Scientist: The target is a GIY-YIG nuclease family protein from Nocardioides.

Target sequence: MRAMTTYADEEARLAAYAGLADLAEWSPWATLAEAVPEAPRRPGVYLLLERSTRVVRHVGHAGERAGSGSPQGLYGRLRATIAGHDPVTGFAEAALDRALADPEWVGERLAAGPARARVWAAAAVRRLELDVSWSACPDREEARWLESRVVELIRPHGLWAR

Starting binder: DQIKKIKEYMFRIENTDDDEEIEKILWEMLKEVLEIVKEKGSEEAQSIFSRIVRKYLMLLDADDDKEFAYILEEILKLIEEIIKQ

In silico complex, binder last:
Amino acid sequence: MRAMTTYADEEARLAAYAGLADLAEWSPWATLAEAVPEAPRRPGVYLLLERSTRVVRHVGHAGERAGSGSPQGLYGRLRATIAGHDPVTGFAEAALDRALADPEWVGERLAAGPARARVWAAAAVRRLELDVSWSACPDREEARWLESRVVELIRPHGLWAR
Amino acid sequence: DQIKKIKEYMFRIENTDDDEEIEKILWEMLKEVLEIVKEKGSEEAQSIFSRIVRKYLMLLDADDDKEFAYILEEILKLIEEIIKQ
Repeated sequence: MRAMTTYADEEARLAAYAGLADLAEWSPWATLAEAVPEAPRRPGVYLLLERSTRVVRHVGHAGERAGSGSPQGLYGRLRATIAGHDPVTGFAEAALDRALADPEWVGERLAAGPARARVWAAAAVRRLELDVSWSACPDREEARWLESRVVELIRPHGLWAR
Repeated sequence: DQIKKIKEYMFRIENTDDDEEIEKILWEMLKEVLEIVKEKGSEEAQSIFSRIVRKYLMLLDADDDKEFAYILEEILKLIEEIIKQ
């Protein structure tokens, strides 16, 4: 994102983020590396914050099943995100597309040797230096409902479209 | 001379039937194209190069020969576009 955010735009974004506390109780922000081992194996909603901009780029949910054969719940979803494998939401692809616009980053990837798209996507996710916060839910339906309320509140404020 | 190397790579691709060899040649060619893109410094060249890399990653995951050939042709056309700038 070019730094085109006005003061009014940032103020509106922060107000929307303050409103998230009215929707649910959110875990403290932590880096993905610190958070994933602590993530519950339960349904819920998670937020991915780009650390450098302090903008939430992704809102997702997890049900009891986290993709084919992966661990259940929020834990499984976040592990898949780190691995660059998130076909349901397209987030890793969005991260990759943005990283490909950075010739220095691409040069580093080419120098590292041949690798498949998932390896590039995982590296693109790491490039963002994400923080995560989640809210566990009783089941998938409540997680989907909460996700929709979160998206409705913060979509105008920097979320990457799917 | 970077352009000369790229043309030599294109000739090798045209004269090989091995998809794995084509993938290896393209990888080396992308390194040379990146250097040209850095020298040009244009936003247009960078945008085209990003598309080339994305298509290369799609090529590696291609399911059949027709898909592989189609993506390969698109990559080569985009590289030629950068060279001609």

All structures and binding outcomes here are computed predictions, not measurements.

What do the binder edits L30K and L34Y do?

Colleague: The mutant scores far below the parent sequence, our best design so far. Both leucines rest on target L110, and the mutant has no reliable placement. A charge and a bulky ring may suit that greasy spot poorly.

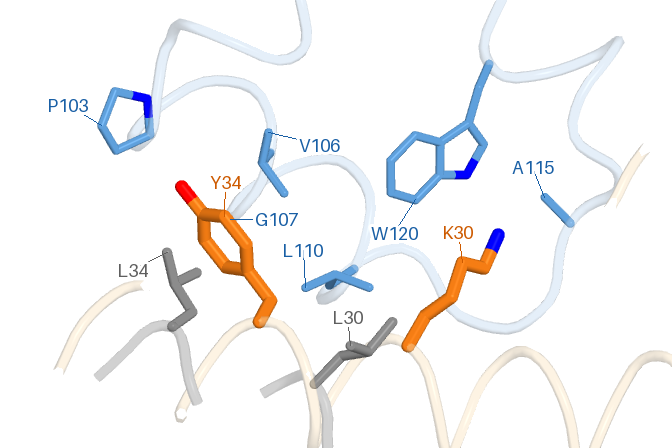
L30K and L34Y near target L110 and V106, with old side chains gray, new ones orange and target residues blue. Here and below, any dashes link polar atoms that lie close in one sampled model; the text goes by what most predictions agree on, which may be fewer bonds.

Scientist: And W27V with K66Q?

Colleague: They are predicted to weaken binding. W27 covers target L110, G113, P114 and W120 and hydrogen-bonds to L110's backbone, whereas little valine keeps only P114. Position 66 makes no lasting contact, so the lost ring is the likelier cause.

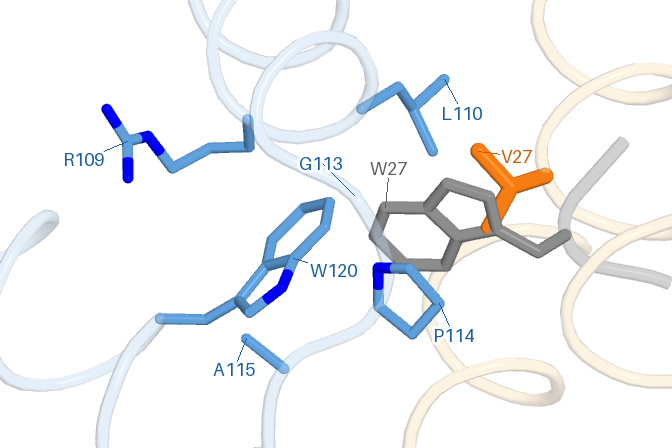
W27V beside target L110, P114 and W120.

Scientist: What about K38W and D61K?

Colleague: That scores far below the parent, with no dependable pose. K38 only grazes target P103 and E104, but D61 forms a salt bridge with target R116, which lysine might repel.

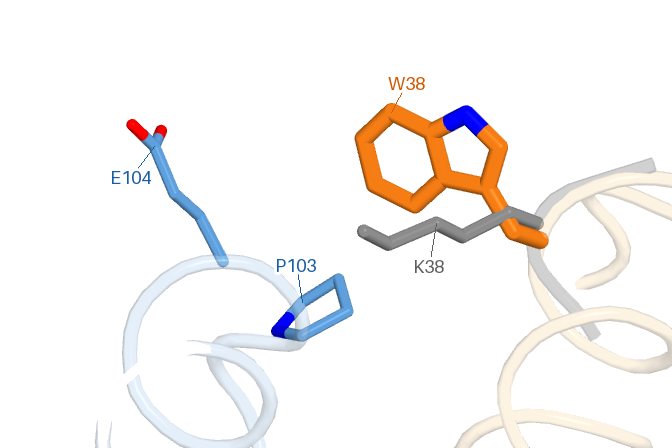
K38W near target P103 and E104.

Scientist: How do W27M, L34M and L60E fare?

Colleague: They are predicted to weaken binding greatly, leaving the pose uncertain. The binder gives up its broad tryptophan ring and a leucine against target L110. L60 hydrogen-bonds to target R116 through its backbone, so that edit is harder to interpret.

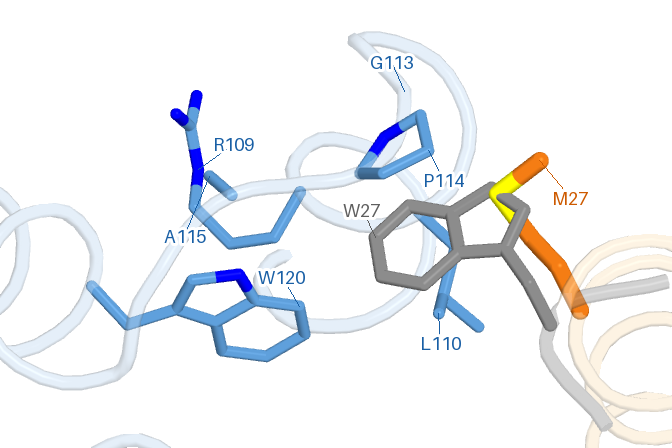
W27M beside target L110, P114 and W120.

Scientist: Suppose we combine I52A and K66Q?

Colleague: The mutant scores about level with the parent and isn't kept. Neither position steadily touches the target. Elsewhere, binder R54 gains target L96 while binder W27 loses target W120.

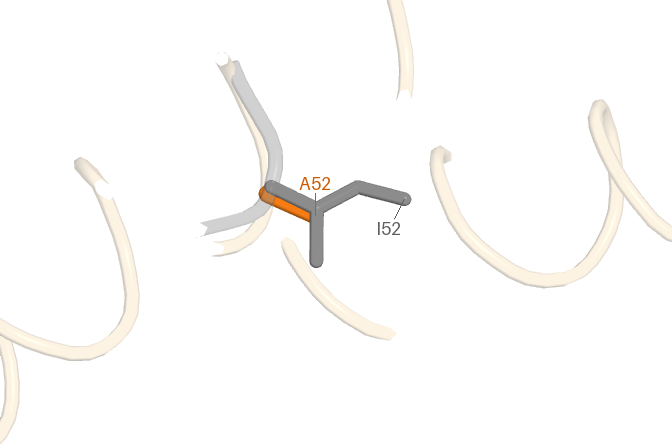
I52A, with no target residue close enough to draw.

Scientist: What happens with K31Q and V53T?

Colleague: The pair scores far below the parent. Q31 leans more on target L110, and T53 keeps valine's partners, target L100 and W120. However, binder W27 loses W120 and binder L30 loses L110. Threonine's hydroxyl may be unwelcome in this nonpolar patch.

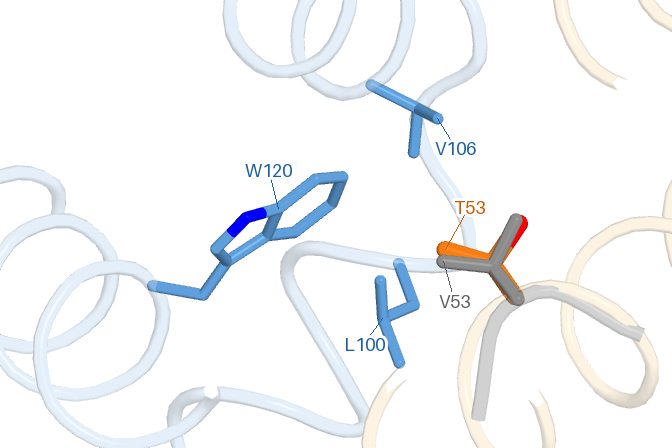
V53T among target L100, V106 and W120.

Scientist: And L34E with L57K?

Colleague: Predicted binding weakens sharply, and no clear pose emerges. In the parent, L34 meets target L110, and L57 lies against target A117 and W120. Burying charges at either site is probably costly.

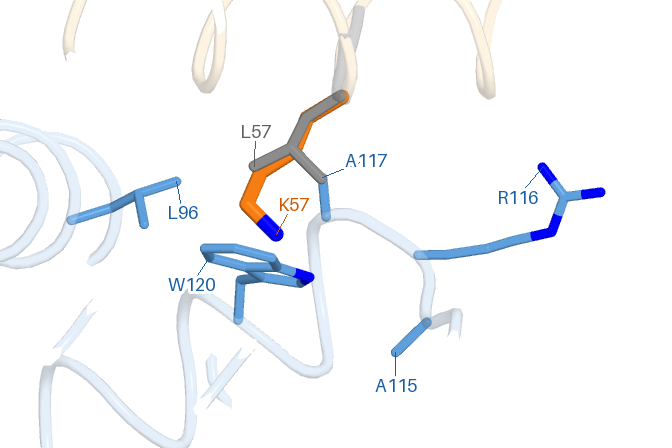
L57K near target A117 and W120, overlaid on the parent's pose.

Scientist: What do L30R, R54K and D61Y give?

Colleague: A mutant that scores far below the parent and can't be placed reliably. Arginine brings charge to target L110, and tyrosine can't form a salt bridge with target R116. Lysine keeps R54's charge but may pair differently with target D97.

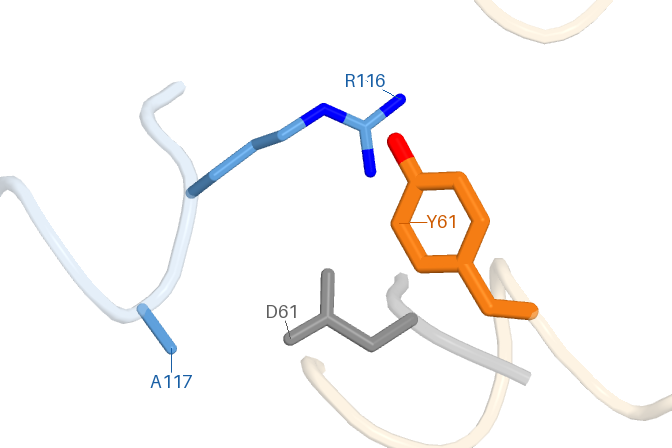
D61Y near target R116 and A117, overlaid on the parent's pose.

Scientist: How about L34I, F49Y and L60H?

Colleague: Together they are predicted to weaken binding severely, with no trustworthy pose. The parent residues meet target L110, V106 and R116, respectively. Isoleucine's different branching or tyrosine's hydroxyl could upset a snug fit, but the effects can't be separated.

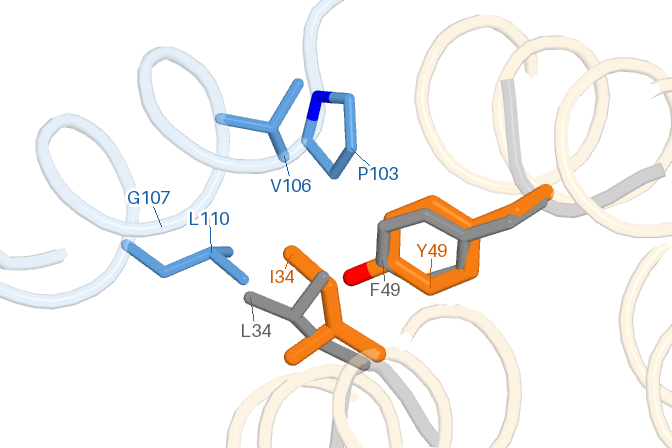
L34I and F49Y near target V106 and L110.

Scientist: What comes of K38R, Q46S and V53I?

Colleague: They score below the parent. R38 and S46 only brush the target around P103. I53 adds target V106 and L110 to valine's L100 and W120, so the contacts don't explain the drop.

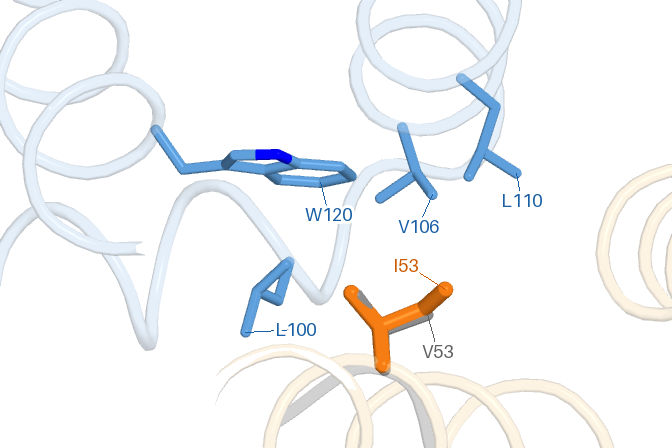
V53I among target L100, V106, L110 and W120.

Scientist: And L34I, V53L and D61S?

Colleague: That mutant scores far below the parent, its placement unresolved. It reshapes the side chains facing target L110, L100 and W120, and removes the charge paired with target R116. Any of these could matter.

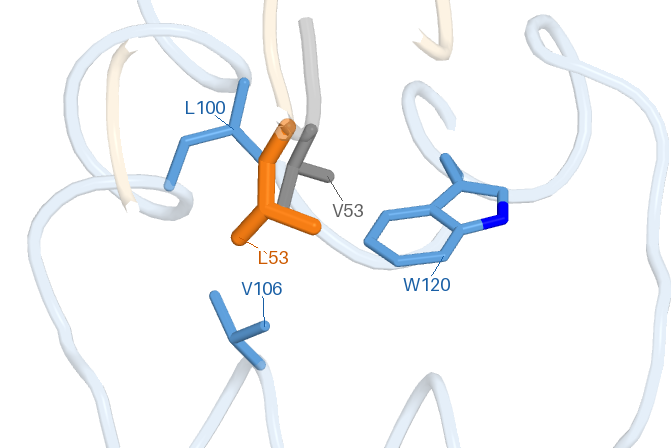
V53L near target L100, V106 and W120.

Scientist: What about L34A with S50F?

Colleague: Predicted binding weakens greatly, without a convincing pose. Alanine has less reach toward target L110. S50 sits against target L100 and hydrogen-bonds to its backbone, which phenylalanine's side chain cannot do, and the ring may crowd the site.

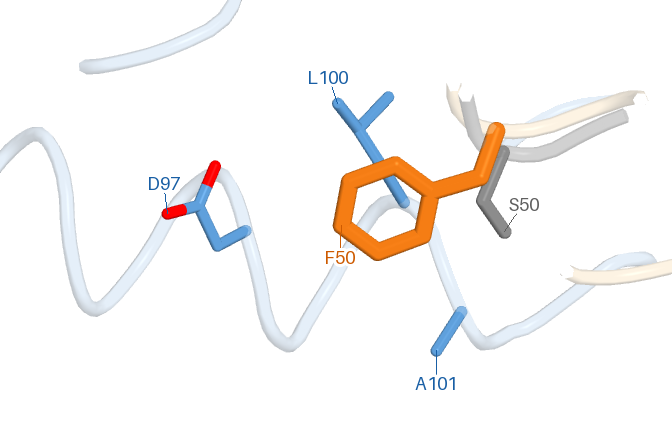
S50F near target D97, L100 and A101.

Scientist: How do K38R and Q46K fare?

Colleague: They are predicted to strengthen binding, and this mutant becomes the parent sequence. Both positions previously just skimmed the target. Now R38 forms a salt bridge with target E104, K46 lies along target P103, and binder R54 gains target L96. K38R also appeared in a lower-scoring mutant, without that bridge, so its surroundings seem to matter.

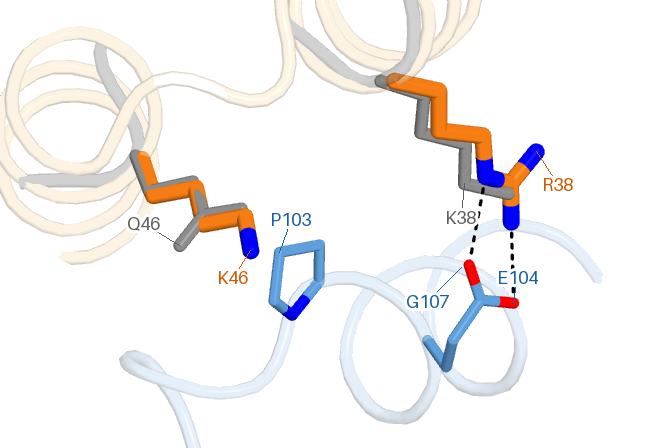
K38R and Q46K beside target P103 and E104.

Scientist: What do K31Q, R38D and S50K do?

Colleague: They score far below the new parent. Position 31 still touches target L110, and K50 adds contacts with target A101 and D97, including a salt bridge to D97. But D38 loses the bridge to target E104 and may repel it, while binder R54 loses target L96.

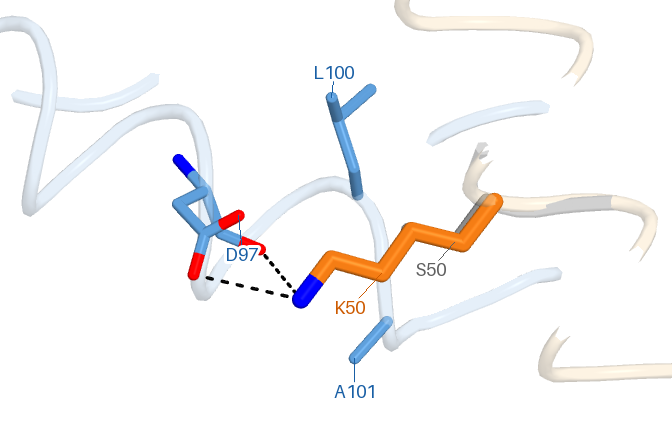
S50K beside target D97, L100 and A101.

Scientist: And L34N, R38H and V53F?

Colleague: These are predicted to weaken binding drastically, and the pose becomes uncertain. Polar asparagine replaces a leucine now resting on target P103, and mostly neutral histidine pairs poorly with target E104. Phenylalanine may overfill valine's space among target L100, V106 and W120.

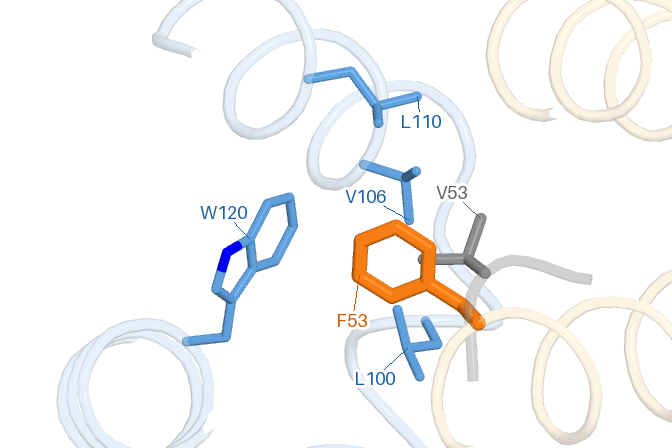
V53F among target L100, V106 and W120.

Scientist: What about W27V, R38V and E43P?

Colleague: The mutant scores far below the parent. W27 spans target L110, G113 and P114, whereas V27 scarcely reaches L110. V38 loses the bridge to target E104, and binder S50 and R54 lose target L100 and L96, respectively. Position 43 has no regular contact, though proline could disturb its helix.

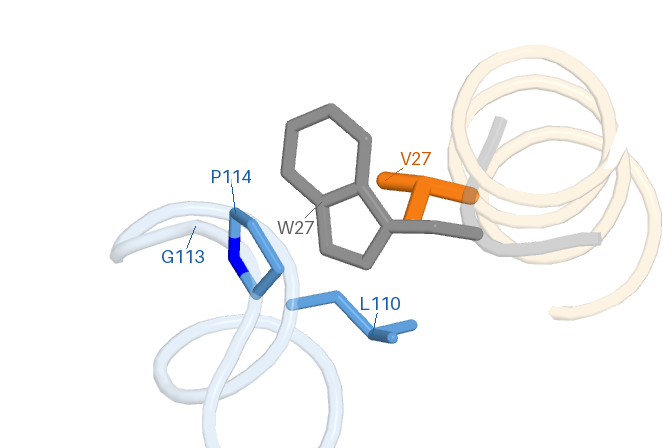
W27V near target L110, G113 and P114.

Scientist: How do Q2P, E23A and V33M turn out?

Colleague: The mutant scores above the parent and replaces it. None of these positions steadily contacts the target, before or after. Yet binder L34 regains target L110 and binder V37 meets target P103. The edits may adjust how the helices sit, though the contacts don't reveal which is responsible.

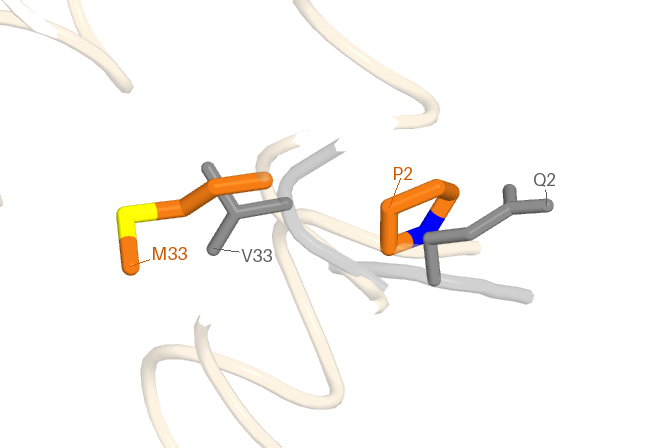
Q2P and V33M, with no target residue close enough to draw.

Scientist: Which design is best overall?

Colleague: That one, carrying Q2P, E23A, V33M, K38R and Q46K. It scores above the starting binder, and its interface is predicted with confidence.

Final binder: DPIKKIKEYMFRIENTDDDEEIAKILWEMLKEMLEIVREKGSEEAKSIFSRIVRKYLMLLDADDDKEFAYILEEILKLIEEIIKQ

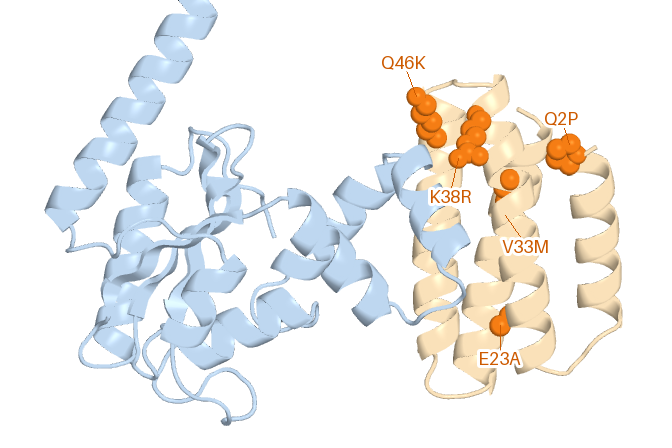
The final complex, with the target pale blue, the binder pale orange and the changed side chains as orange spheres.

Scientist: So what does this target want from a binder?

Colleague: The predictions favor a close-fitting nonpolar core on the binder's second and third helices. Broad, aromatic W27 covers target L110, G113, P114 and W120. L30 and L34 meet target L110, F49 meets V106, and L57 meets A117 and W120. Small S50 and compact V53 fit against target L100.

Around that core, they favor complementary charges: binder R38 with target E104, R54 with target D97, and D61 with target R116. Binder V37 and K46 lie against target P103, and binder L60 against R116.

They argue against shrinking W27, putting polar or charged groups on the greasy patch, enlarging positions 50 or 53, and reversing the paired charges. Because the edits come in groups, these are inferences about individual positions, and extra contacts alone don't guarantee stronger predicted binding.